# Side-chain edits in a minibinder against a PDZ domain-containing protein

The target is a PDZ domain-containing protein from Bacillariaceae, or possibly one domain of it.

Target sequence: MPASVVDNIERPEVEGKTIMDPMPGEKYVEYSKDGADGDRKSKVDSGLDIERKPGHGNRIYLAKVQHPAPAHNLAVGDRLVALNDKKIEDYPNLDAIRDEFATKNVVRMVVDPTMLR

Starting binder sequence: SEEEEEFEEFSDEELRENARRLYDFIKEFREERRRRIEEGGEEETEEERIYDRYYTRVFNLLLRIIERRRAAAA

Predicted structure:
Amino acid sequence: MPASVVDNIERPEVEGKTIMDPMPGEKYVEYSKDGADGDRKSKVDSGLDIERKPGHGNRIYLAKVQHPAPAHNLAVGDRLVALNDKKIEDYPNLDAIRDEFATKNVVRMVVDPTMLR
Amino acid sequence: SEEEEEFEEFSDEELRENARRLYDFIKEFREERRRRIEEGGEEETEEERIYDRYYTRVFNLLLRIIERRRAAAA
């Protein structure tokens, strides 16, 4: 069988779940940049930065994890799956993702720490 | 083949490491499901079937790429 016909391998959608519900092996991480509750704008530094790696296509990885980001739950090298209710691939570019980190007080993410998926 | 292109720039070492990690993950996933069903009296869920199928397909894709490279090198 042609690989393209059988091998359309996208992250599955499961009834009753959103992109923010982690698959087995993924984790959901949520924190407030300034300690306050609620989705509001905040210019406090998120503590996060991102990168693509050569040879890894469009995969996006955490390149920096510093206060206020929870370093016990996030690590450099974790792959971003979703951010603030959007698939990471639905952001048009890296700057759009950085803008989300820069403007939102509450950062909600799904990450894949096992990488290479 | 678009999925194959996603992995084609990975080194042989990256492909083997990814395949090894995924194999171990699938093994653990299936063992946890087995314990829940056989020892815990629970039933397999639709989401477990969906995730098993997905991970298995990714693993088989990695194996096909690895084998293709071995055949090309011979």

Every structure and binding effect described here is computed, not measured.

## 1. F to E at position 10

Binder F10, in the loop before the first helix, packs against target G55 and H56. The predicted verdict on F to E is steady binding, so the starting design remains the incumbent, the best design so far.

The pose shifts. The glutamate still touches target H56, makes a backbone hydrogen bond with G55 and forms a salt bridge with R59, while binder E6 loses its own bridge to R59. Gains and losses appear to cancel.

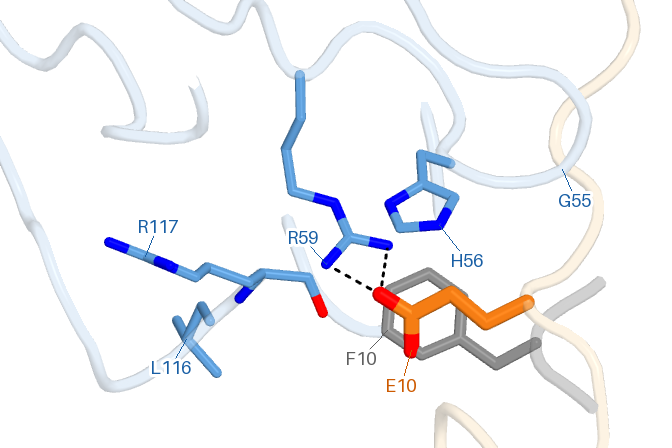
F to E at position 10 near target G55, H56 and R59, with the old side chain gray, the new one orange and target residues blue. Each close-up shows one of several predicted models, with close polar atoms joined by dashes; some don't hold up in repeat predictions, and the text doesn't count them.

## 2. Y to D at position 51

Binder Y51, on the second helix, lies against target P12, V14, M23 and P24. With aspartate in its place, the target is predicted to be engaged far worse than by the incumbent, and the edit is dropped.

The mutant has no reliable pose. A short, charged side chain probably cannot cover this nonpolar patch, and would be costly to strip of water.

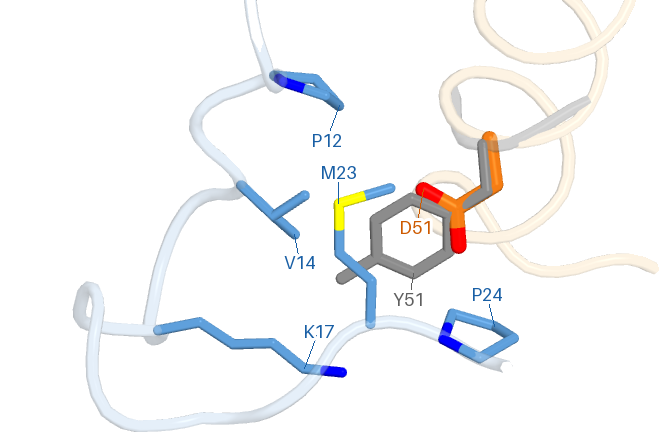
Y to D at position 51, overlaid on the incumbent's pose, with target P12, V14, M23 and P24.

## 3. Y to D at position 55

One helical turn along, binder Y55 packs against target M23 and hydrogen-bonds to the backbone of P24. Evaluated computationally, Y to D hurts binding severely and is discarded.

No dependable complex emerges. Aspartate likely lacks both the surface to cover the methionine and the reach and donor group to bond with that backbone.

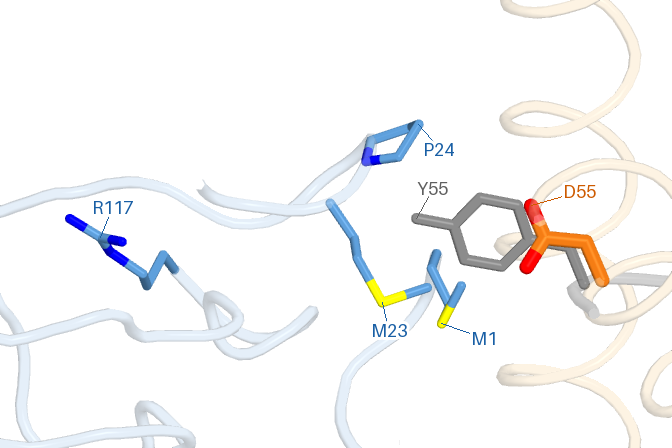
Y to D at position 55, with target M23 and P24.

## 4. L to V at position 61

Binder L61, further along the second helix, touches target I9. Introducing valine leaves the predicted affinity about unchanged, and the incumbent stays.

Valine touches the same isoleucine, suggesting that a smaller aliphatic side chain is enough for this contact.

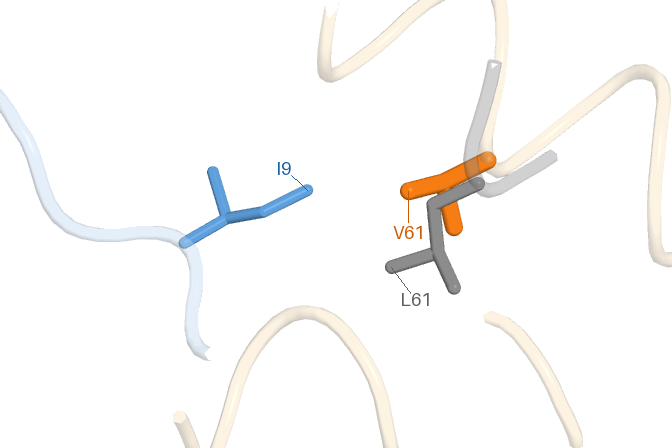
L to V at position 61, beside target I9.

## 5. Y to Q at position 51

This mutant puts glutamine in place of the binder tyrosine that covers target P12, V14, M23 and P24. The computed verdict is much weaker binding, and the edit is rejected.

Again the binder cannot be placed with confidence. Glutamine is neutral and longer than aspartate, so charge alone does not explain the earlier loss. Both edits remove a broad aromatic face, which this patch seems to need.

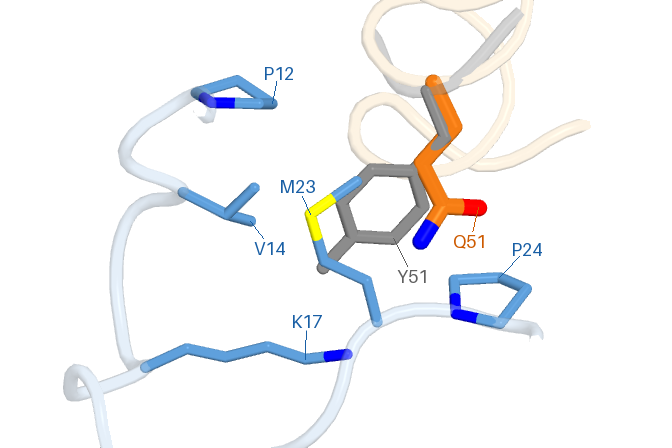
Y to Q at position 51, overlaid on the incumbent's pose, with target P12, V14, M23 and P24.

## 6. R to K at position 57

Binder R57, on the second helix, packs against target I9 and hydrogen-bonds to the backbone of N8. With lysine in place, the target is expected to be engaged about as well as by the incumbent, which is retained.

Lysine keeps the packing but loses the hydrogen bond, and binder L22 picks up target M115. The bond to N8 appears dispensable.

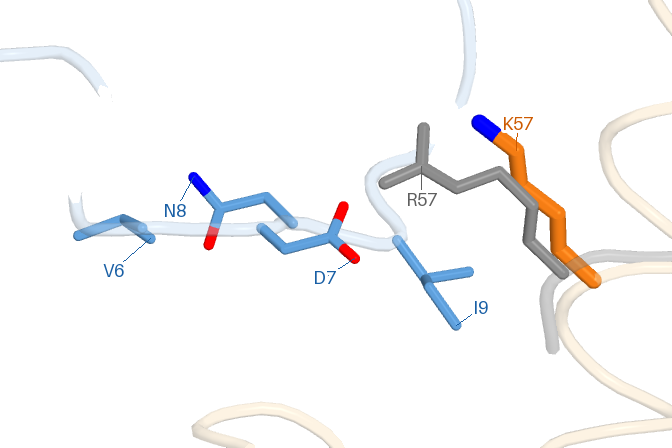
R to K at position 57, with target N8 and I9.

## 7. E to Y at position 14

Binder E14, on the first helix, hydrogen-bonds to target H56. On evaluation, E to Y helps predicted binding, and the mutant becomes the incumbent.

The tyrosine packs against target H56 and M115 and hydrogen-bonds to the backbone of R117. Nearby, binder S11 takes over from E9 and F10 at target G55, adding a backbone hydrogen bond. The gain plausibly comes from a ring that links two target loops while still offering a polar group.

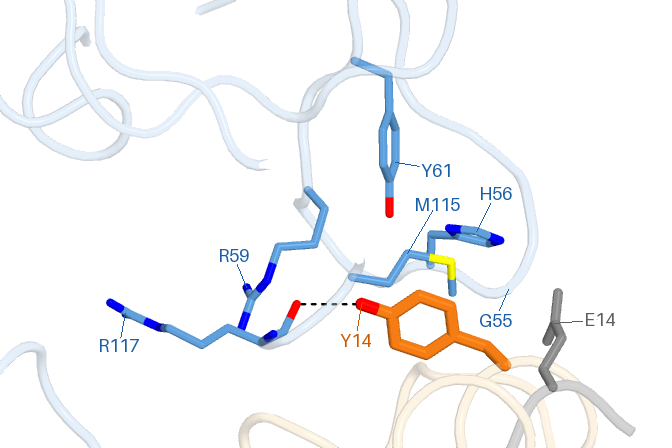
E to Y at position 14, with target H56, M115 and R117.

## 8. N to Y at position 18 and V to Q at position 58

In the incumbent, binder N18 on the first helix hydrogen-bonds to the backbone of target M115, and binder V58 on the second touches target I9. Introducing tyrosine and glutamine, respectively, increases the predicted affinity, and both edits are carried forward.

Binder Y18 packs against target R59 and M115 and hydrogen-bonds to R59, while binder Y14 gains a hydrogen bond to target Y61. Binder Q58 keeps the contact with I9. Aromatic rings pair well with arginine, which makes Y18 an attractive explanation, but neither edit is tested alone.

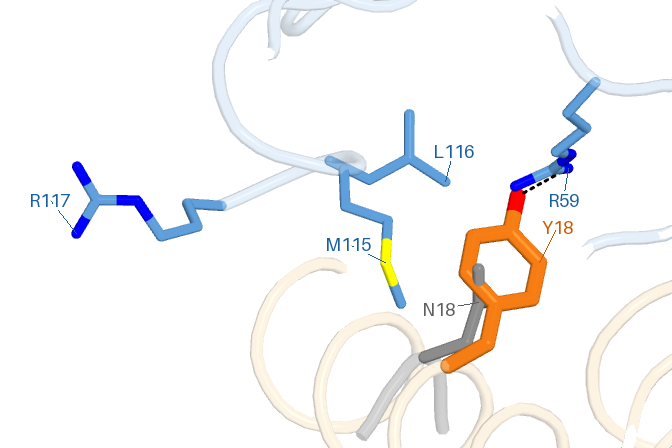
N to Y at position 18, with target R59 and M115.

## 9. E to A at position 2

Binder E2, in the N-terminal loop, sits near the like charges of target E10 and E89. The modelled verdict on E to A is steady binding, so the incumbent holds.

Alanine makes no lasting contact with the target. Any repulsion it relieves is probably weak, since a chain end can usually move away into water.

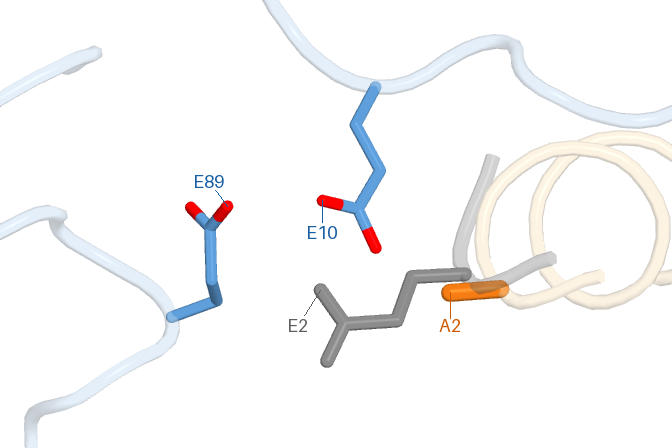
E to A at position 2, with target E10 and E89.

## 10. E to I at position 4

Binder E4, in the same loop, has no persistent target contact in the incumbent. With isoleucine in place, the target is predicted to be engaged better, and this mutant is the new incumbent.

The isoleucine has no persistent contact either. Elsewhere, binder Y14 packs against target R117 and regains its hydrogen bond to that residue's backbone, while binder R21 approaches R117 despite their like charges. The effect may be indirect; contacts at position 4 do not explain it.

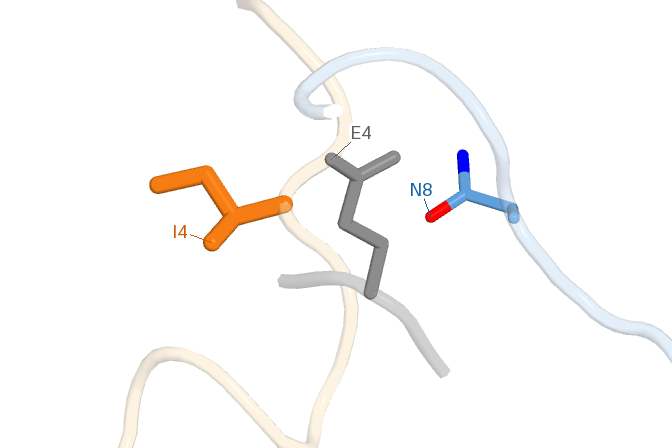
E to I at position 4 near target N8, with the earlier binder overlaid on the mutant's pose.

## 11. F to V at position 25

Binder F25, on the first helix, spans target P24, G25 and L116. F to V is computed to hurt binding greatly and is not kept.

Valine touches target P24 and G25 but no longer reaches L116. Binder Y14 lets go of target R117, and binder Y18 leaves L116 for T114 and M115. The larger ring seems to help hold the target's C-terminal stretch where both tyrosines can use it.

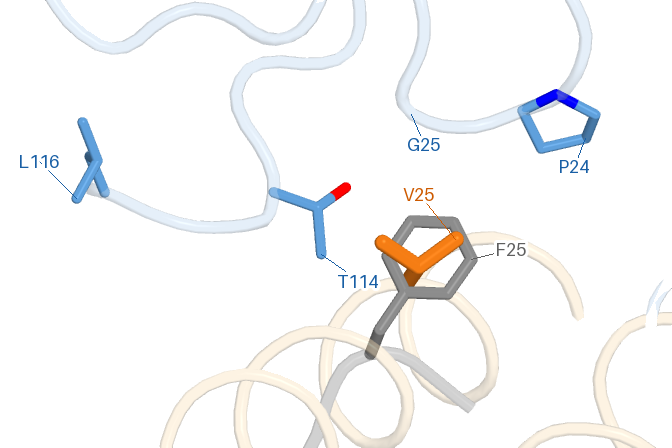
F to V at position 25, with target P24, G25 and L116.

## 12. F to S at position 7

Binder F7, in the N-terminal loop, only grazes target R59. Introducing serine decreases the predicted affinity, and the incumbent stands.

Serine just brushes target G55, but the pose moves. Binder E6 loses its salt bridge with target R59, and binder Y14 trades target R117 for L116. Phenylalanine may matter by shaping the binder's loop, since its direct contact is so slight.

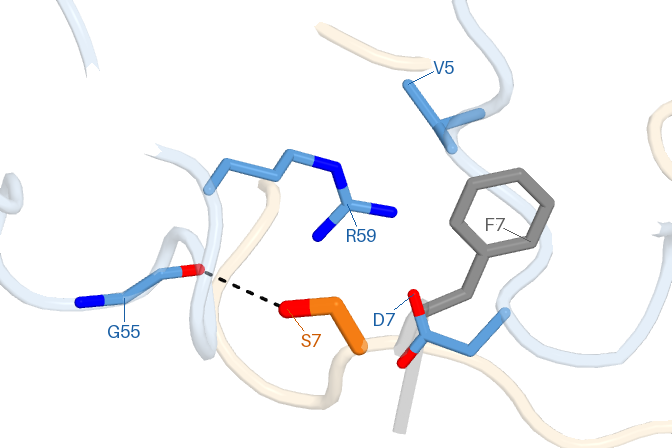
F to S at position 7, with target G55 and R59.

## 13. Y to Q at position 14 and R to V at position 57

Binder Y14 packs against target H56 and R117 and hydrogen-bonds to R59, Y61 and the backbone of R117. Binder R57 rests on target I9. The predicted verdict on glutamine at 14 with valine at 57 is greatly worsened binding, and both are discarded.

Glutamine manages only a hydrogen bond to target H56, much as the original glutamate did, and binder S11 releases target G55. Valine hardly reaches target D7 and I9. Losing the ring fits the lesson of mutant 7, but shortening residue 57 may share the blame.

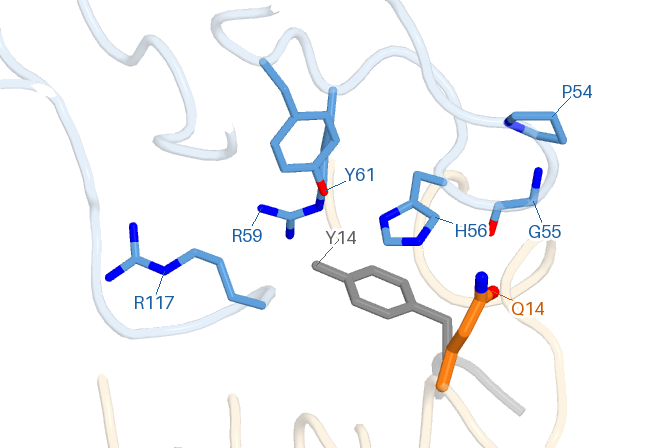
Y to Q at position 14, with target H56, R59, Y61 and R117.

## 14. Y to L at position 55

Leucine replaces the binder tyrosine that rests on target M23 and hydrogen-bonds to the backbone of P24. With this edit in place, modelled engagement is far worse than the incumbent's, and tyrosine stays.

The mutant yields no trustworthy pose. Leucine is nonpolar, yet fares poorly as aspartate did, so hydrophobicity alone seems insufficient. The ring, the hydroxyl or both may be needed.

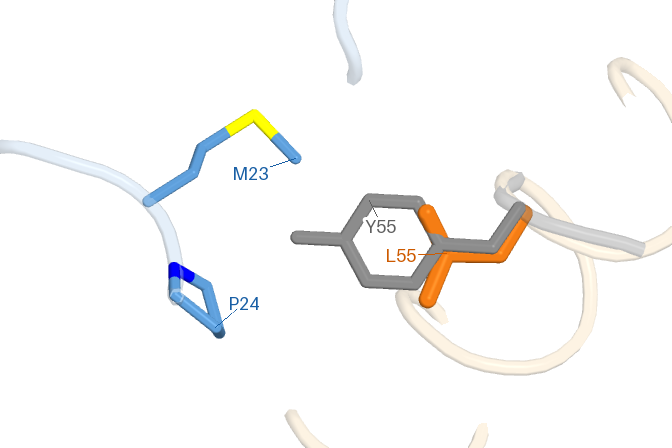
Y to L at position 55, overlaid on the incumbent's pose, with target M23 and P24.

## 15. L to W at position 61

Tryptophan replaces the binder leucine that touches target I9. Evaluation predicts that the edit hurts binding badly, and it is set aside.

The indole reaches target V5 as well as I9, but binder Y14 loses its hydrogen bond to the backbone of target R117. Since valine is tolerated here, excess bulk disturbing the wider fit is a plausible cause.

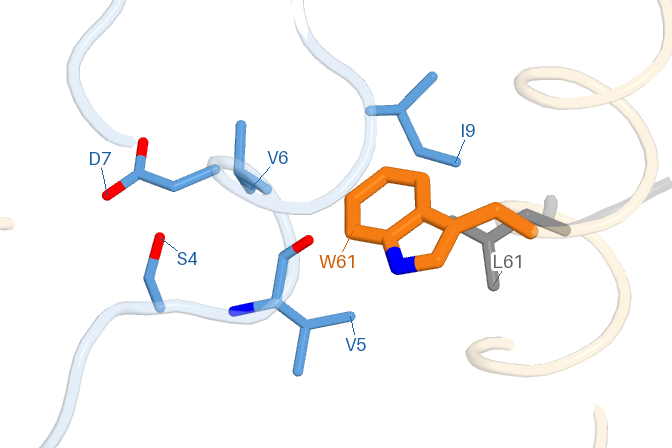
L to W at position 61, with target V5 and I9.

## 16. R to M at position 21

Binder R21, on the first helix, hydrogen-bonds to the backbone of target R117, although the side chains carry like charges. Introducing methionine lowers the expected affinity, so arginine is retained.

Methionine only skims target T114 and M115, and binder Y14 also loses its bond to the R117 backbone. A new hydrogen bond from binder Y51 to target K17 does not compensate. Arginine's hydrogen bonding apparently outweighs the repulsion.

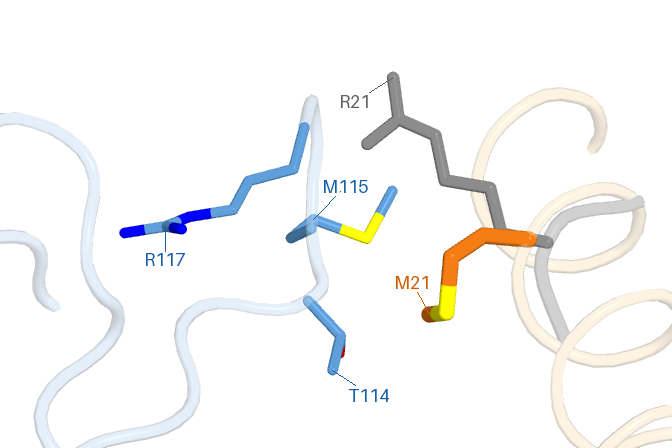
R to M at position 21, with target T114, M115 and R117.

## 17. E to D at position 6 and Y to M at position 54

Binder E6, in the N-terminal loop, packs against target R59 and forms a salt bridge with it. Binder Y54, on the second helix, lies against target I9, E10, R11, P12 and M23. The computed verdict on aspartate at 6 with methionine at 54 is far poorer binding, and neither is adopted.

No credible pose is found. Methionine may cover the target's loop less well than a rigid ring, and aspartate may fall short of R59, but the two effects cannot be separated.

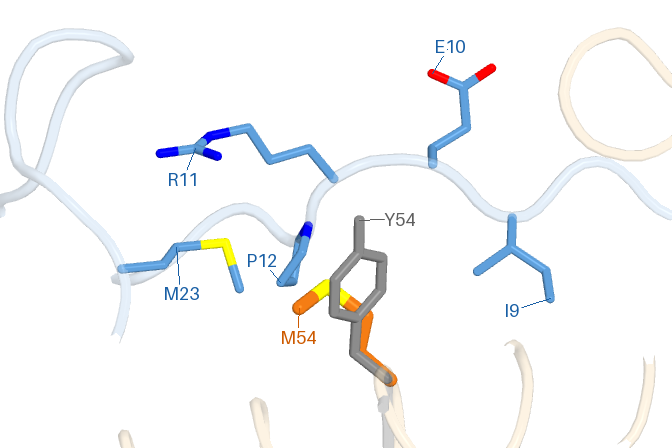
Y to M at position 54, overlaid on the incumbent's pose, with target I9, E10, R11, P12 and M23.

## The final design

The best design is mutant 10, which carries E to I at position 4, E to Y at position 14, N to Y at position 18 and V to Q at position 58. It is predicted to bind far better than the starting design, with a confidently modelled interface.

Final binder sequence: SEEIEEFEEFSDEYLREYARRLYDFIKEFREERRRRIEEGGEEETEEERIYDRYYTRQFNLLLRIIERRRAAAA

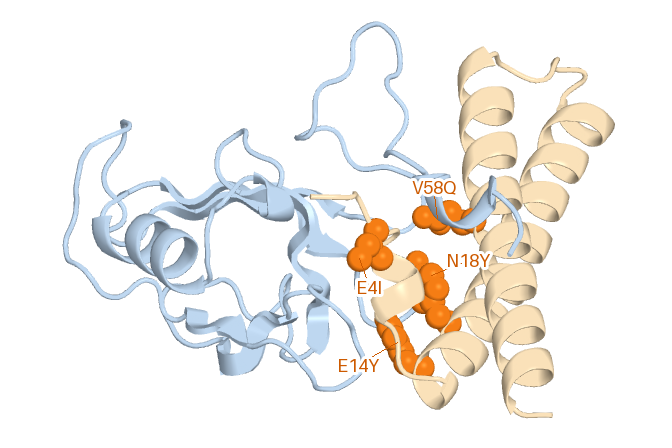
The final complex, with the target pale blue, the binder pale orange and the side chains that differ from the start as orange spheres.

## What this target wants from a binder

The predictions favor aromatic side chains laid across a site made mostly of loops. On the binder's second helix, Y51 covers the target's nonpolar patch around P12, V14, M23 and P24, and Y55 combines packing on M23 with a hydrogen bond to the P24 backbone. Binder Y54 probably belongs with them, though it is never edited alone.

On the first helix, they favor tyrosine at 14, reaching from target H56 to R117, and phenylalanine at 25, joining target P24 to L116. Binder R21 supplies a hydrogen bond to the R117 backbone, and binder Y18, adopted together with Q58, sits against target R59. Beside target I9, the predictions accept leucine or valine at binder position 61 and arginine or lysine at 57. In the binder's N-terminal loop, they prefer I4 and F7, apparently for indirect reasons.

They disfavor smaller, non-aromatic replacements for the interface rings, tryptophan at 61, and giving up a backbone hydrogen bond at 21 to remove a like charge. Several mutants with weaker predicted binding lose the bond between binder Y14 and target R117 even though the edit lies elsewhere, so each edit is best judged across the whole interface.